Q: A tyrosine sits in a loop near the C terminus of the target, a DUF2203 domain-containing protein from a Chloroflexota bacterium. How does this 94-residue minibinder meet it and the surrounding site?

Target: MPRRFSREEADALLPEIAPHLTQLRDLKHQNDETRSAVDDLQSTLKGNGHGLDVDMARLSRALQSTGAAINGLIERVTSLGVEVKDLELGLVDFRGERDGREIYLCWKLGEERVAFWHELNAGYASRQPLD

Starting binder: MKRRRKLVEKIEFELKDEVDGKTYKLKLEVYKVDEDKYFEFVYLDGSSPSIIEFKNEIVLINRYFPFPNGKLLQLDIDFDGKKLKLKNAKILSQ

Predicted structure:
Amino acid sequence: MPRRFSREEADALLPEIAPHLTQLRDLKHQNDETRSAVDDLQSTLKGNGHGLDVDMARLSRALQSTGAAINGLIERVTSLGVEVKDLELGLVDFRGERDGREIYLCWKLGEERVAFWHELNAGYASRQPLD
Amino acid sequence: MKRRRKLVEKIEFELKDEVDGKTYKLKLEVYKVDEDKYFEFVYLDGSSPSIIEFKNEIVLINRYFPFPNGKLLQLDIDFDGKKLKLKNAKILSQ
């Protein structure tokens, strides 16, 4: 069963997860830049017809390195029972309870504390203030 | 060893994002490069690969892939060197 959080329990995790989400956003941007470089190189070199050269091998290793780092950080966050929903916003959800039913407590980088919620089948755009 | 790639396995599938209502077409390809090295490609809508990874005979492929518009693609994949098994696939959306 997923861990359920009170608002206070979710708030208590923010100092730990915020630095990870900041790193994830930076790594996502690095990953995007490296993929663009791979696409450019493949377009110039006629794609896979050249096999792996030194430049392509270097870019591929960079993708693997940033991919592994992204996965490691997401697993650190998710091992706390937190669900990562958006890498650009640094958006996470915590399973919580409101009026006897399960909901998501919703928080993103830059917000001072957990102050919003939404239904399990809804998302960030429809989130509502906790009070 | 010659540096050409050999396609080992391909999976094509669709995922619906329940939040935005859109259906995405994805393709996962694994290529063998050397005796102990593989490429993994994840394609969105048949476009150029989004992610390139090398795996050295390991069965575990990365679970999370950055997806357009800040979304995250979660894949649960086993690979034994010959067969690729997609155990779960999910788009995590805002």

A: All structures and outcomes here come from computation, not measurement. That tyrosine, target Y124, forms a backbone hydrogen bond with binder Q94, which also engages target D86 and L91. Binder G70 pairs backbones with target L87, while binder Y64, P66 and L72 cover target I70, N71, I74 and L87. Each round mutates the incumbent, meaning the best binder so far.

Q: What does F54->L/Y64->I/N69->K do?

A: It badly underperforms in silico. Binder F54 originally leans on target Q64, Y64 lies against target N71 and I74, and N69 grazes target D86. The variant has no reliable placement. Losing the aromatic rings may matter, but the mutations are not separated.

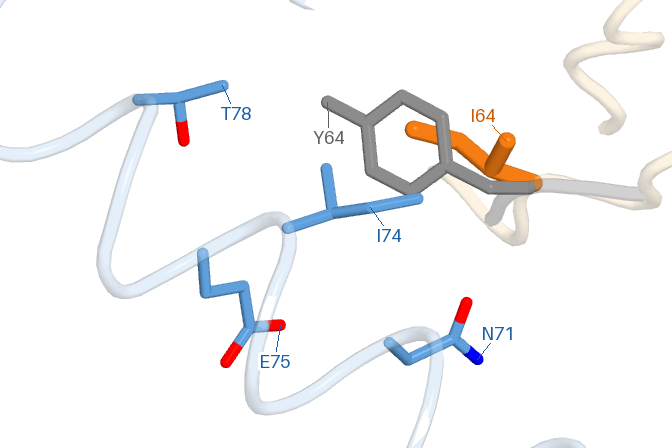
Y64->I beside target N71, I74, E75 and T78, with the old side chain gray, the new one orange and target residues blue. Here and below, any dashes link polar atoms that lie close in one sampled model; the text goes by what most predictions agree on, which may be fewer bonds.

Q: And R3->H/E53->S/F54->I?

A: The score is essentially level, so the starting design stays. Position 3 loses a faint contact with target G51, position 53 still skims target Q64, and I54 only brushes the glutamine that F54 rests against. Binder P66 gains contact with target N31. The ring at 54 appears dispensable in this combination.

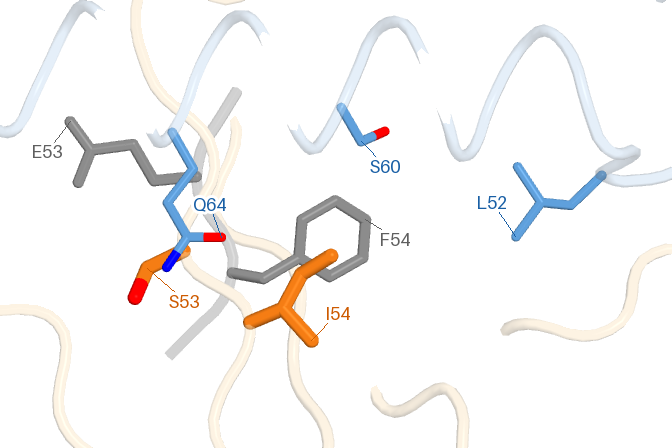
F54->I/E53->S near target L52, S60 and Q64.

Q: How about R3->A/F39->A/E53->I?

A: This is far inferior by the score, with no dependable pose. Binder R3 and E53 hardly reach the target and F39 has no stable contact, so the interface does not explain it. Alanine might weaken the binder's own core at strand 3.

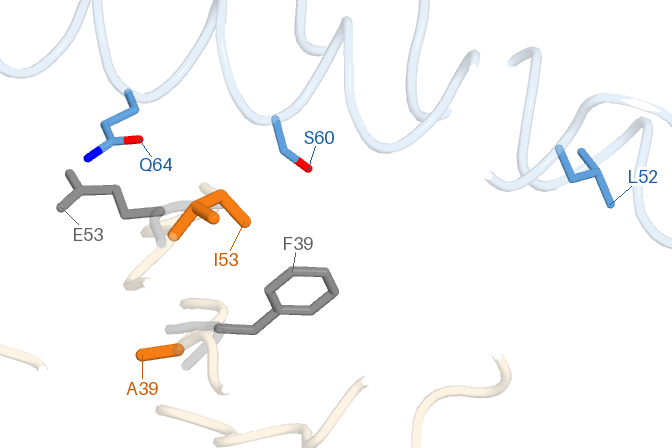
E53->I/F39->A with target L52, S60 and Q64.

Q: What comes of E53->R/N62->E/L72->M?

A: It is predicted to diminish binding sharply. In the incumbent, E53 is peripheral, N62 meets target N71, and L72 nestles against target I74 and L87. The variant cannot be placed with confidence; either the altered charges or the flexible methionine could be responsible.

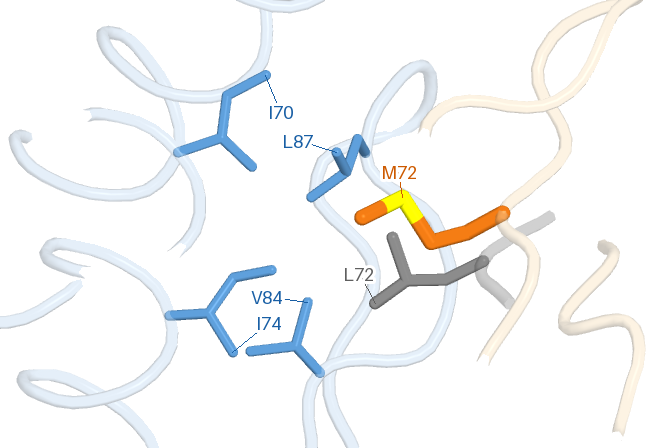
L72->M among target I70, I74, V84 and L87.

Q: How does P49->A/R63->I/Q94->K fare?

A: It underperforms in silico, and its pose is uncertain. Binder P49 has no lasting contact, but R63 forms a salt bridge with target E75 and Q94 hydrogen-bonds to target D86. Disturbing either polar interaction is a plausible cost.

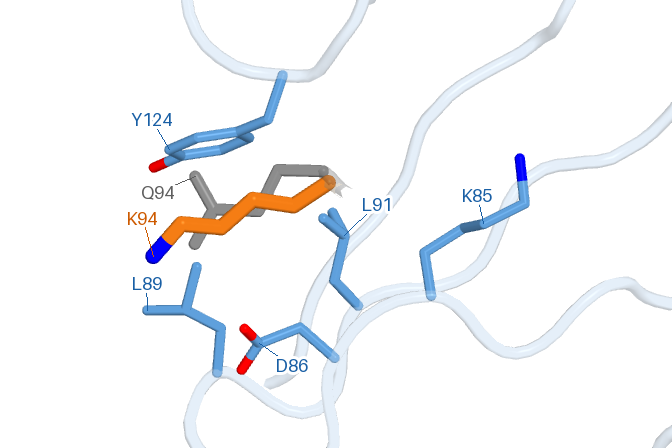
Q94->K near target D86, L91 and Y124.

Q: What about R63->N alone?

A: By the score it is far inferior, and no clear pose emerges. Binder R63, on strand 5, has a backbone hydrogen bond to target N71 besides its salt bridge. Asparagine is short and neutral, which suggests that reach and charge help hold this starting arrangement.

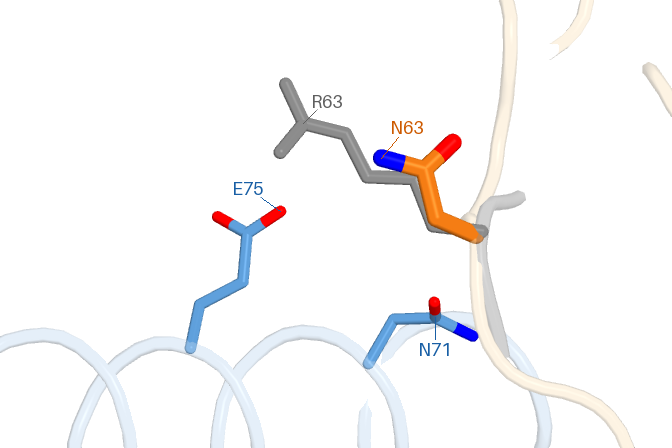
R63->N overlaid on the earlier pose, with target N71 and E75.

Q: And R5->I/I51->P/R63->N?

A: Predicted binding is greatly diminished, with no settled placement. Binder R5 makes no steady contact and I51 only grazes target R35. Proline may disrupt strand 4, but R63->N already does comparable harm alone.

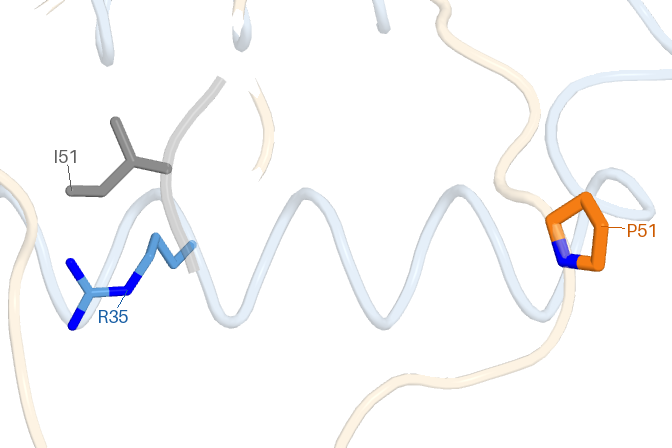
I51->P overlaid on the earlier pose, with target R35.

Q: What happens with R3->Q/P49->H/L72->D?

A: The variant underperforms severely in silico and has no trustworthy pose. Binder R3 and P49 contribute little contact, so suspicion falls on L72->D. Burying a carboxylate against target I74 and L87 would be costly.

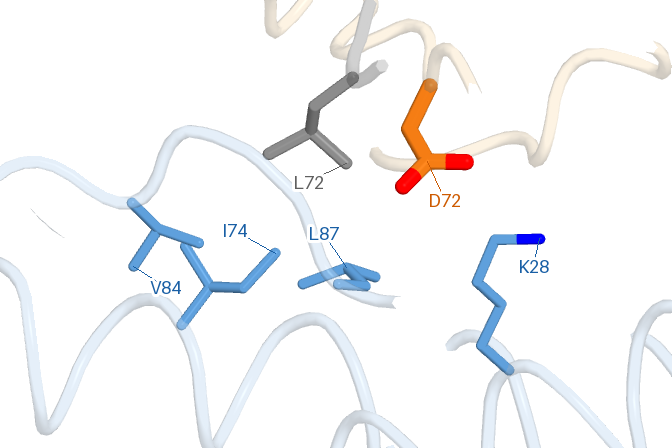
L72->D near target K28, I74, V84 and L87.

Q: What does I52->L do?

A: It is predicted to boost binding and becomes the incumbent. On strand 4, I52 merely skims target S60 and Q64, whereas L52 settles against target G67 and N71. The pose shifts: binder F39 reaches target Q64, and binder S47 and S48 engage target R35. Meanwhile binder N62 loosens from target N71, and R63 loses its backbone bond there. Moving the side chain's branch point outward probably allows a different fit against the helix.

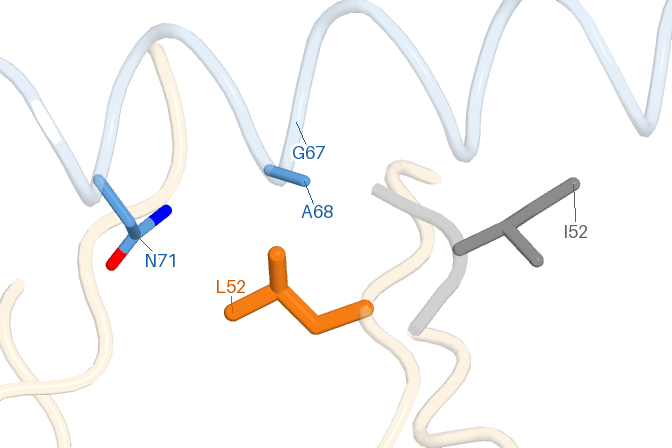
I52->L with target G67, A68 and N71, the earlier binder overlaid on the variant's pose.

Q: How does Y64->N/G70->L/Q94->I compare?

A: It is far inferior by the score, and its placement is unresolved. In the incumbent these positions make backbone hydrogen bonds to target N71, L87 and Y124, respectively. Side chains can still upset such bonds: leucine, for example, might crowd the close approach that glycine permits.

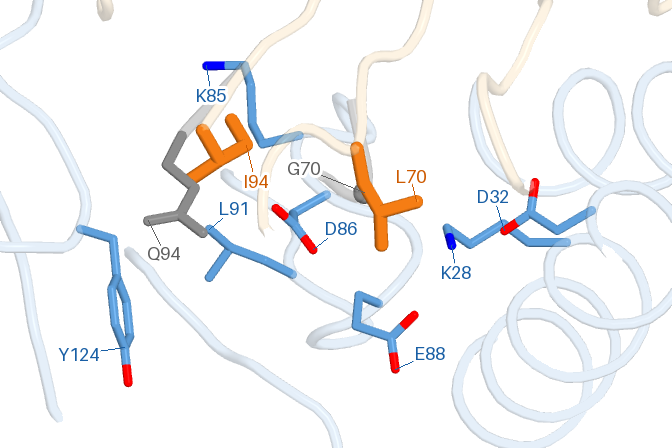
Q94->I/G70->L overlaid on the earlier pose, with target K28, D86, L91 and Y124.

Q: And K2->R/P49->L/P66->Y?

A: In silico it underperforms by a wide margin. Binder P66 rests on target I70, while Y66 also reaches target K28, N31, D32 and L87, adding hydrogen bonds. However, R2 lacks K2's salt bridge to target D53, and L49 stays marginal. The pose shifts, breaking the bonds from binder S47 and S48 to target R35 and D39. A local gain apparently need not repay losses elsewhere.

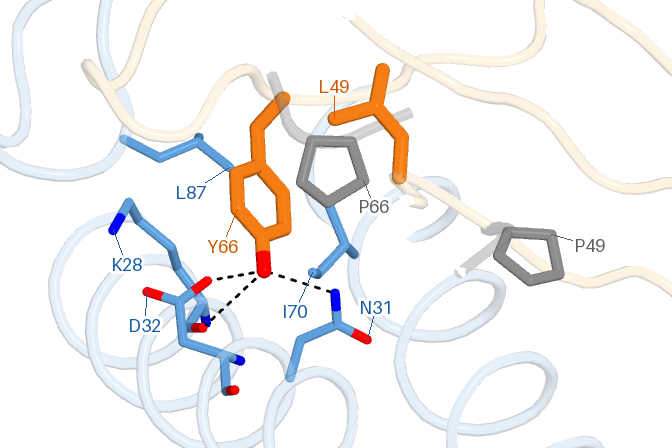
P66->Y/P49->L with target K28, N31, D32, I70 and L87.

Q: What is the effect of N62->Y?

A: It is predicted to diminish binding. Binder N62 now only brushes target N71, and tyrosine adds just a glancing contact with target E75. The ring finds no snug site, though the contacts do not explain the decline.

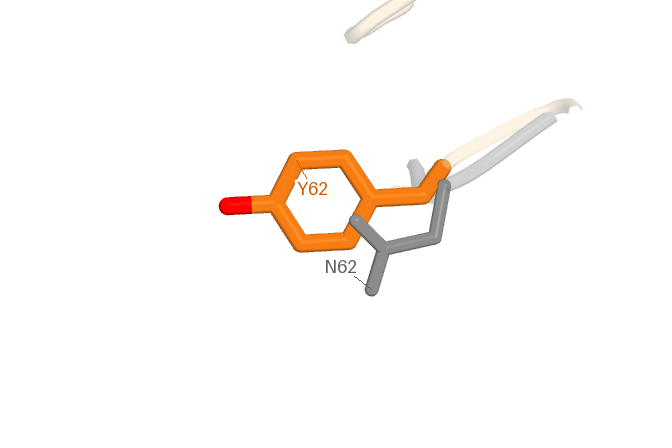
N62->Y, with no target residue near enough to draw.

Q: And S50->V?

A: Valine is inferior by the score. Binder S50 lightly touches target N31 and R35; V50 presses against that arginine, but binder S48 loses its hydrogen bond to the backbone of target D39. The branched side chain may unsettle the adjacent loop.

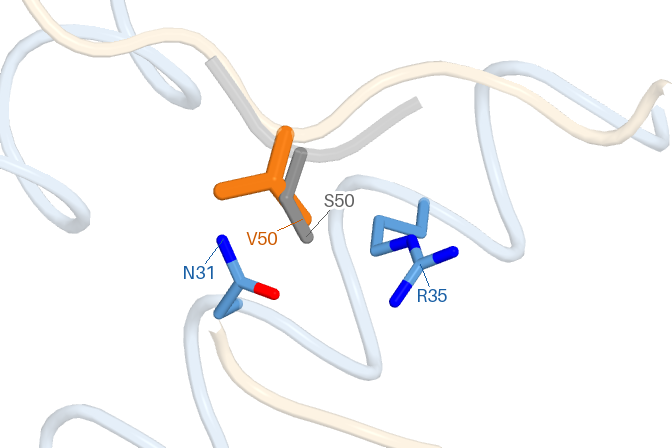
S50->V beside target N31 and R35.

Q: Where does F39->L/I51->V/L52->Y land?

A: It outperforms the incumbent in silico, and all three mutations carry forward. L39 keeps contact with target Q64, and Y52 with target N71. The smaller V51 retains target L63 but gives up target S60 and Q64. Binder P66 gains a backbone bond to target R35 and binder P68 meets target D32 and R35, while binder S47 and S48 lose their bonds to that arginine. This exchange may help, but no single mutation can take credit.

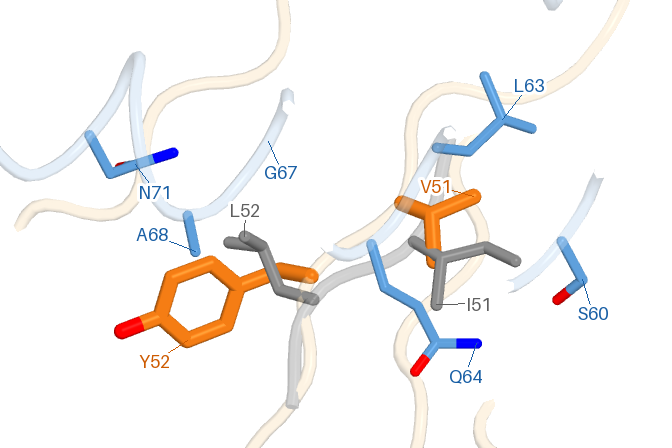
I51->V/L52->Y along target S60, L63, Q64 and N71.

Q: What about Y64->F/L72->R/Q94->S?

A: Binding is predicted to diminish steeply, with no credible pose. Y64 loses its hydroxyl, a charge replaces the leucine against target I74, and serine has less reach than Q94 toward target D86, L89 and L91. Any of these could contribute.

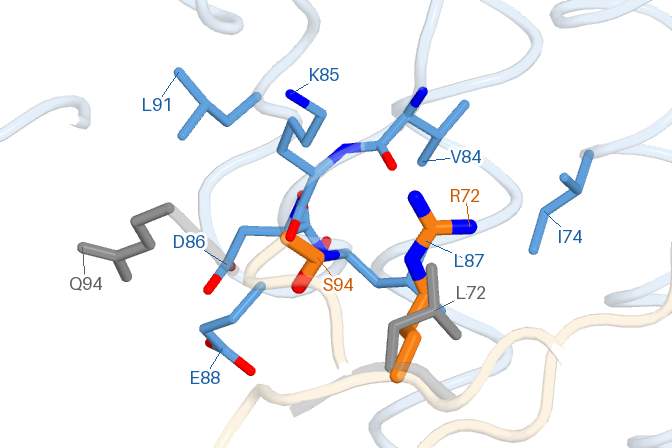
Q94->S/L72->R overlaid on the earlier pose, with target I74, D86, L87 and L91.

Q: And E53->H/Y64->R/L72->H?

A: This round's variant is far inferior by the score and cannot be placed reliably. Binder E53 only grazes target Q64, but Y64 and L72 both cover target I74. More polar replacements probably suit that greasy surface poorly.

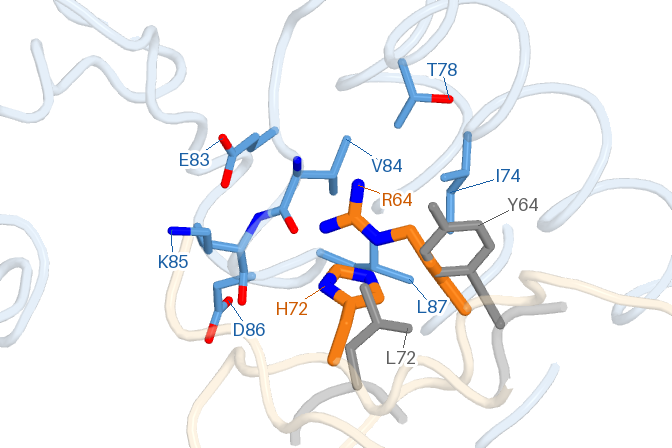
Y64->R/L72->H overlaid on the earlier pose, with target I74, T78, V84 and L87.

Q: How does V19->I/L39->Y/D78->L turn out?

A: It is superior by the score and takes over as incumbent. I19 extends V19's loop contact from target A122 to target N121 as well. Position 39 leaves target Q64, the tyrosine lying against target M56 and hydrogen-bonding to the backbone of target A57. Position 78 has no stable target contact either way. As the pose shifts, binder F41 meets target V38, Q42 and M56, while binder V51, Y52 and P68 leave target L63, N71 and D32, respectively. Tyrosine's ring and hydroxyl plausibly favor this arrangement, though their effect is not isolated.

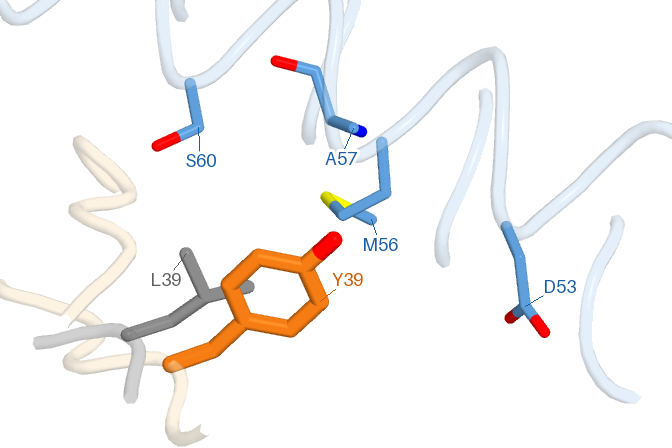
L39->Y with target D53, M56, A57 and S60, the earlier binder overlaid on the variant's pose.

Q: Which design is best overall?

A: The one carrying V19->I/F39->Y/I51->V/I52->Y/D78->L relative to the start. It is far superior to the starting binder by the score, and its interface is confidently modelled.

Final binder: MKRRRKLVEKIEFELKDEIDGKTYKLKLEVYKVDEDKYYEFVYLDGSSPSVYEFKNEIVLINRYFPFPNGKLLQLDILFDGKKLKLKNAKILSQ

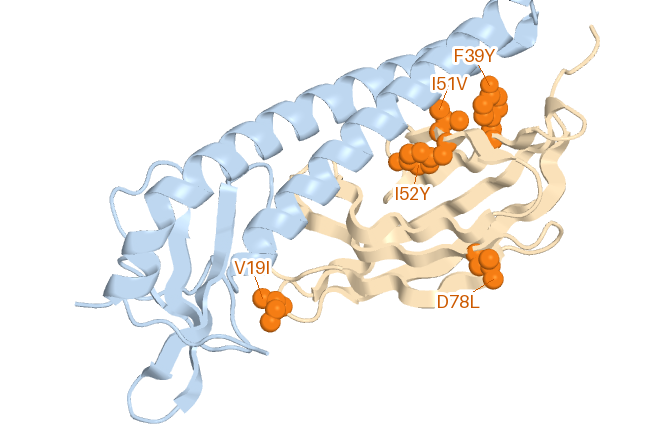
The whole final complex, with the target pale blue, the binder pale orange and side chains that differ from the start as orange spheres.

Q: So what does this target want from a binder?

A: The predictions favor keeping binder Y64 and a nonpolar L72 over target I74, glycine at 70 against the backbone of target L87, and glutamine at 94 beside target D86 and Y124. These contacts persist from start to finish, although the positions are only mutated in groups.

They also favor broad coverage of the helices: aromatic Y39 and F41 and compact V51 around target V38 and M56, and Y52 against target L63 and Q64. Small polar residues at binder 47, 48 and 50 suit the area around target R35 and D39, while the aliphatic I19 meets the loop at target N121 and A122.

The predictions disfavor valine at 50, tyrosine at 62, and combinations that put charge at 72 or tyrosine at 66. Asparagine at 63 is very costly in the starting pose, although binder R63 is not among the final contacts. Because the modelled pose can move, each new contact has to be weighed against what it displaces.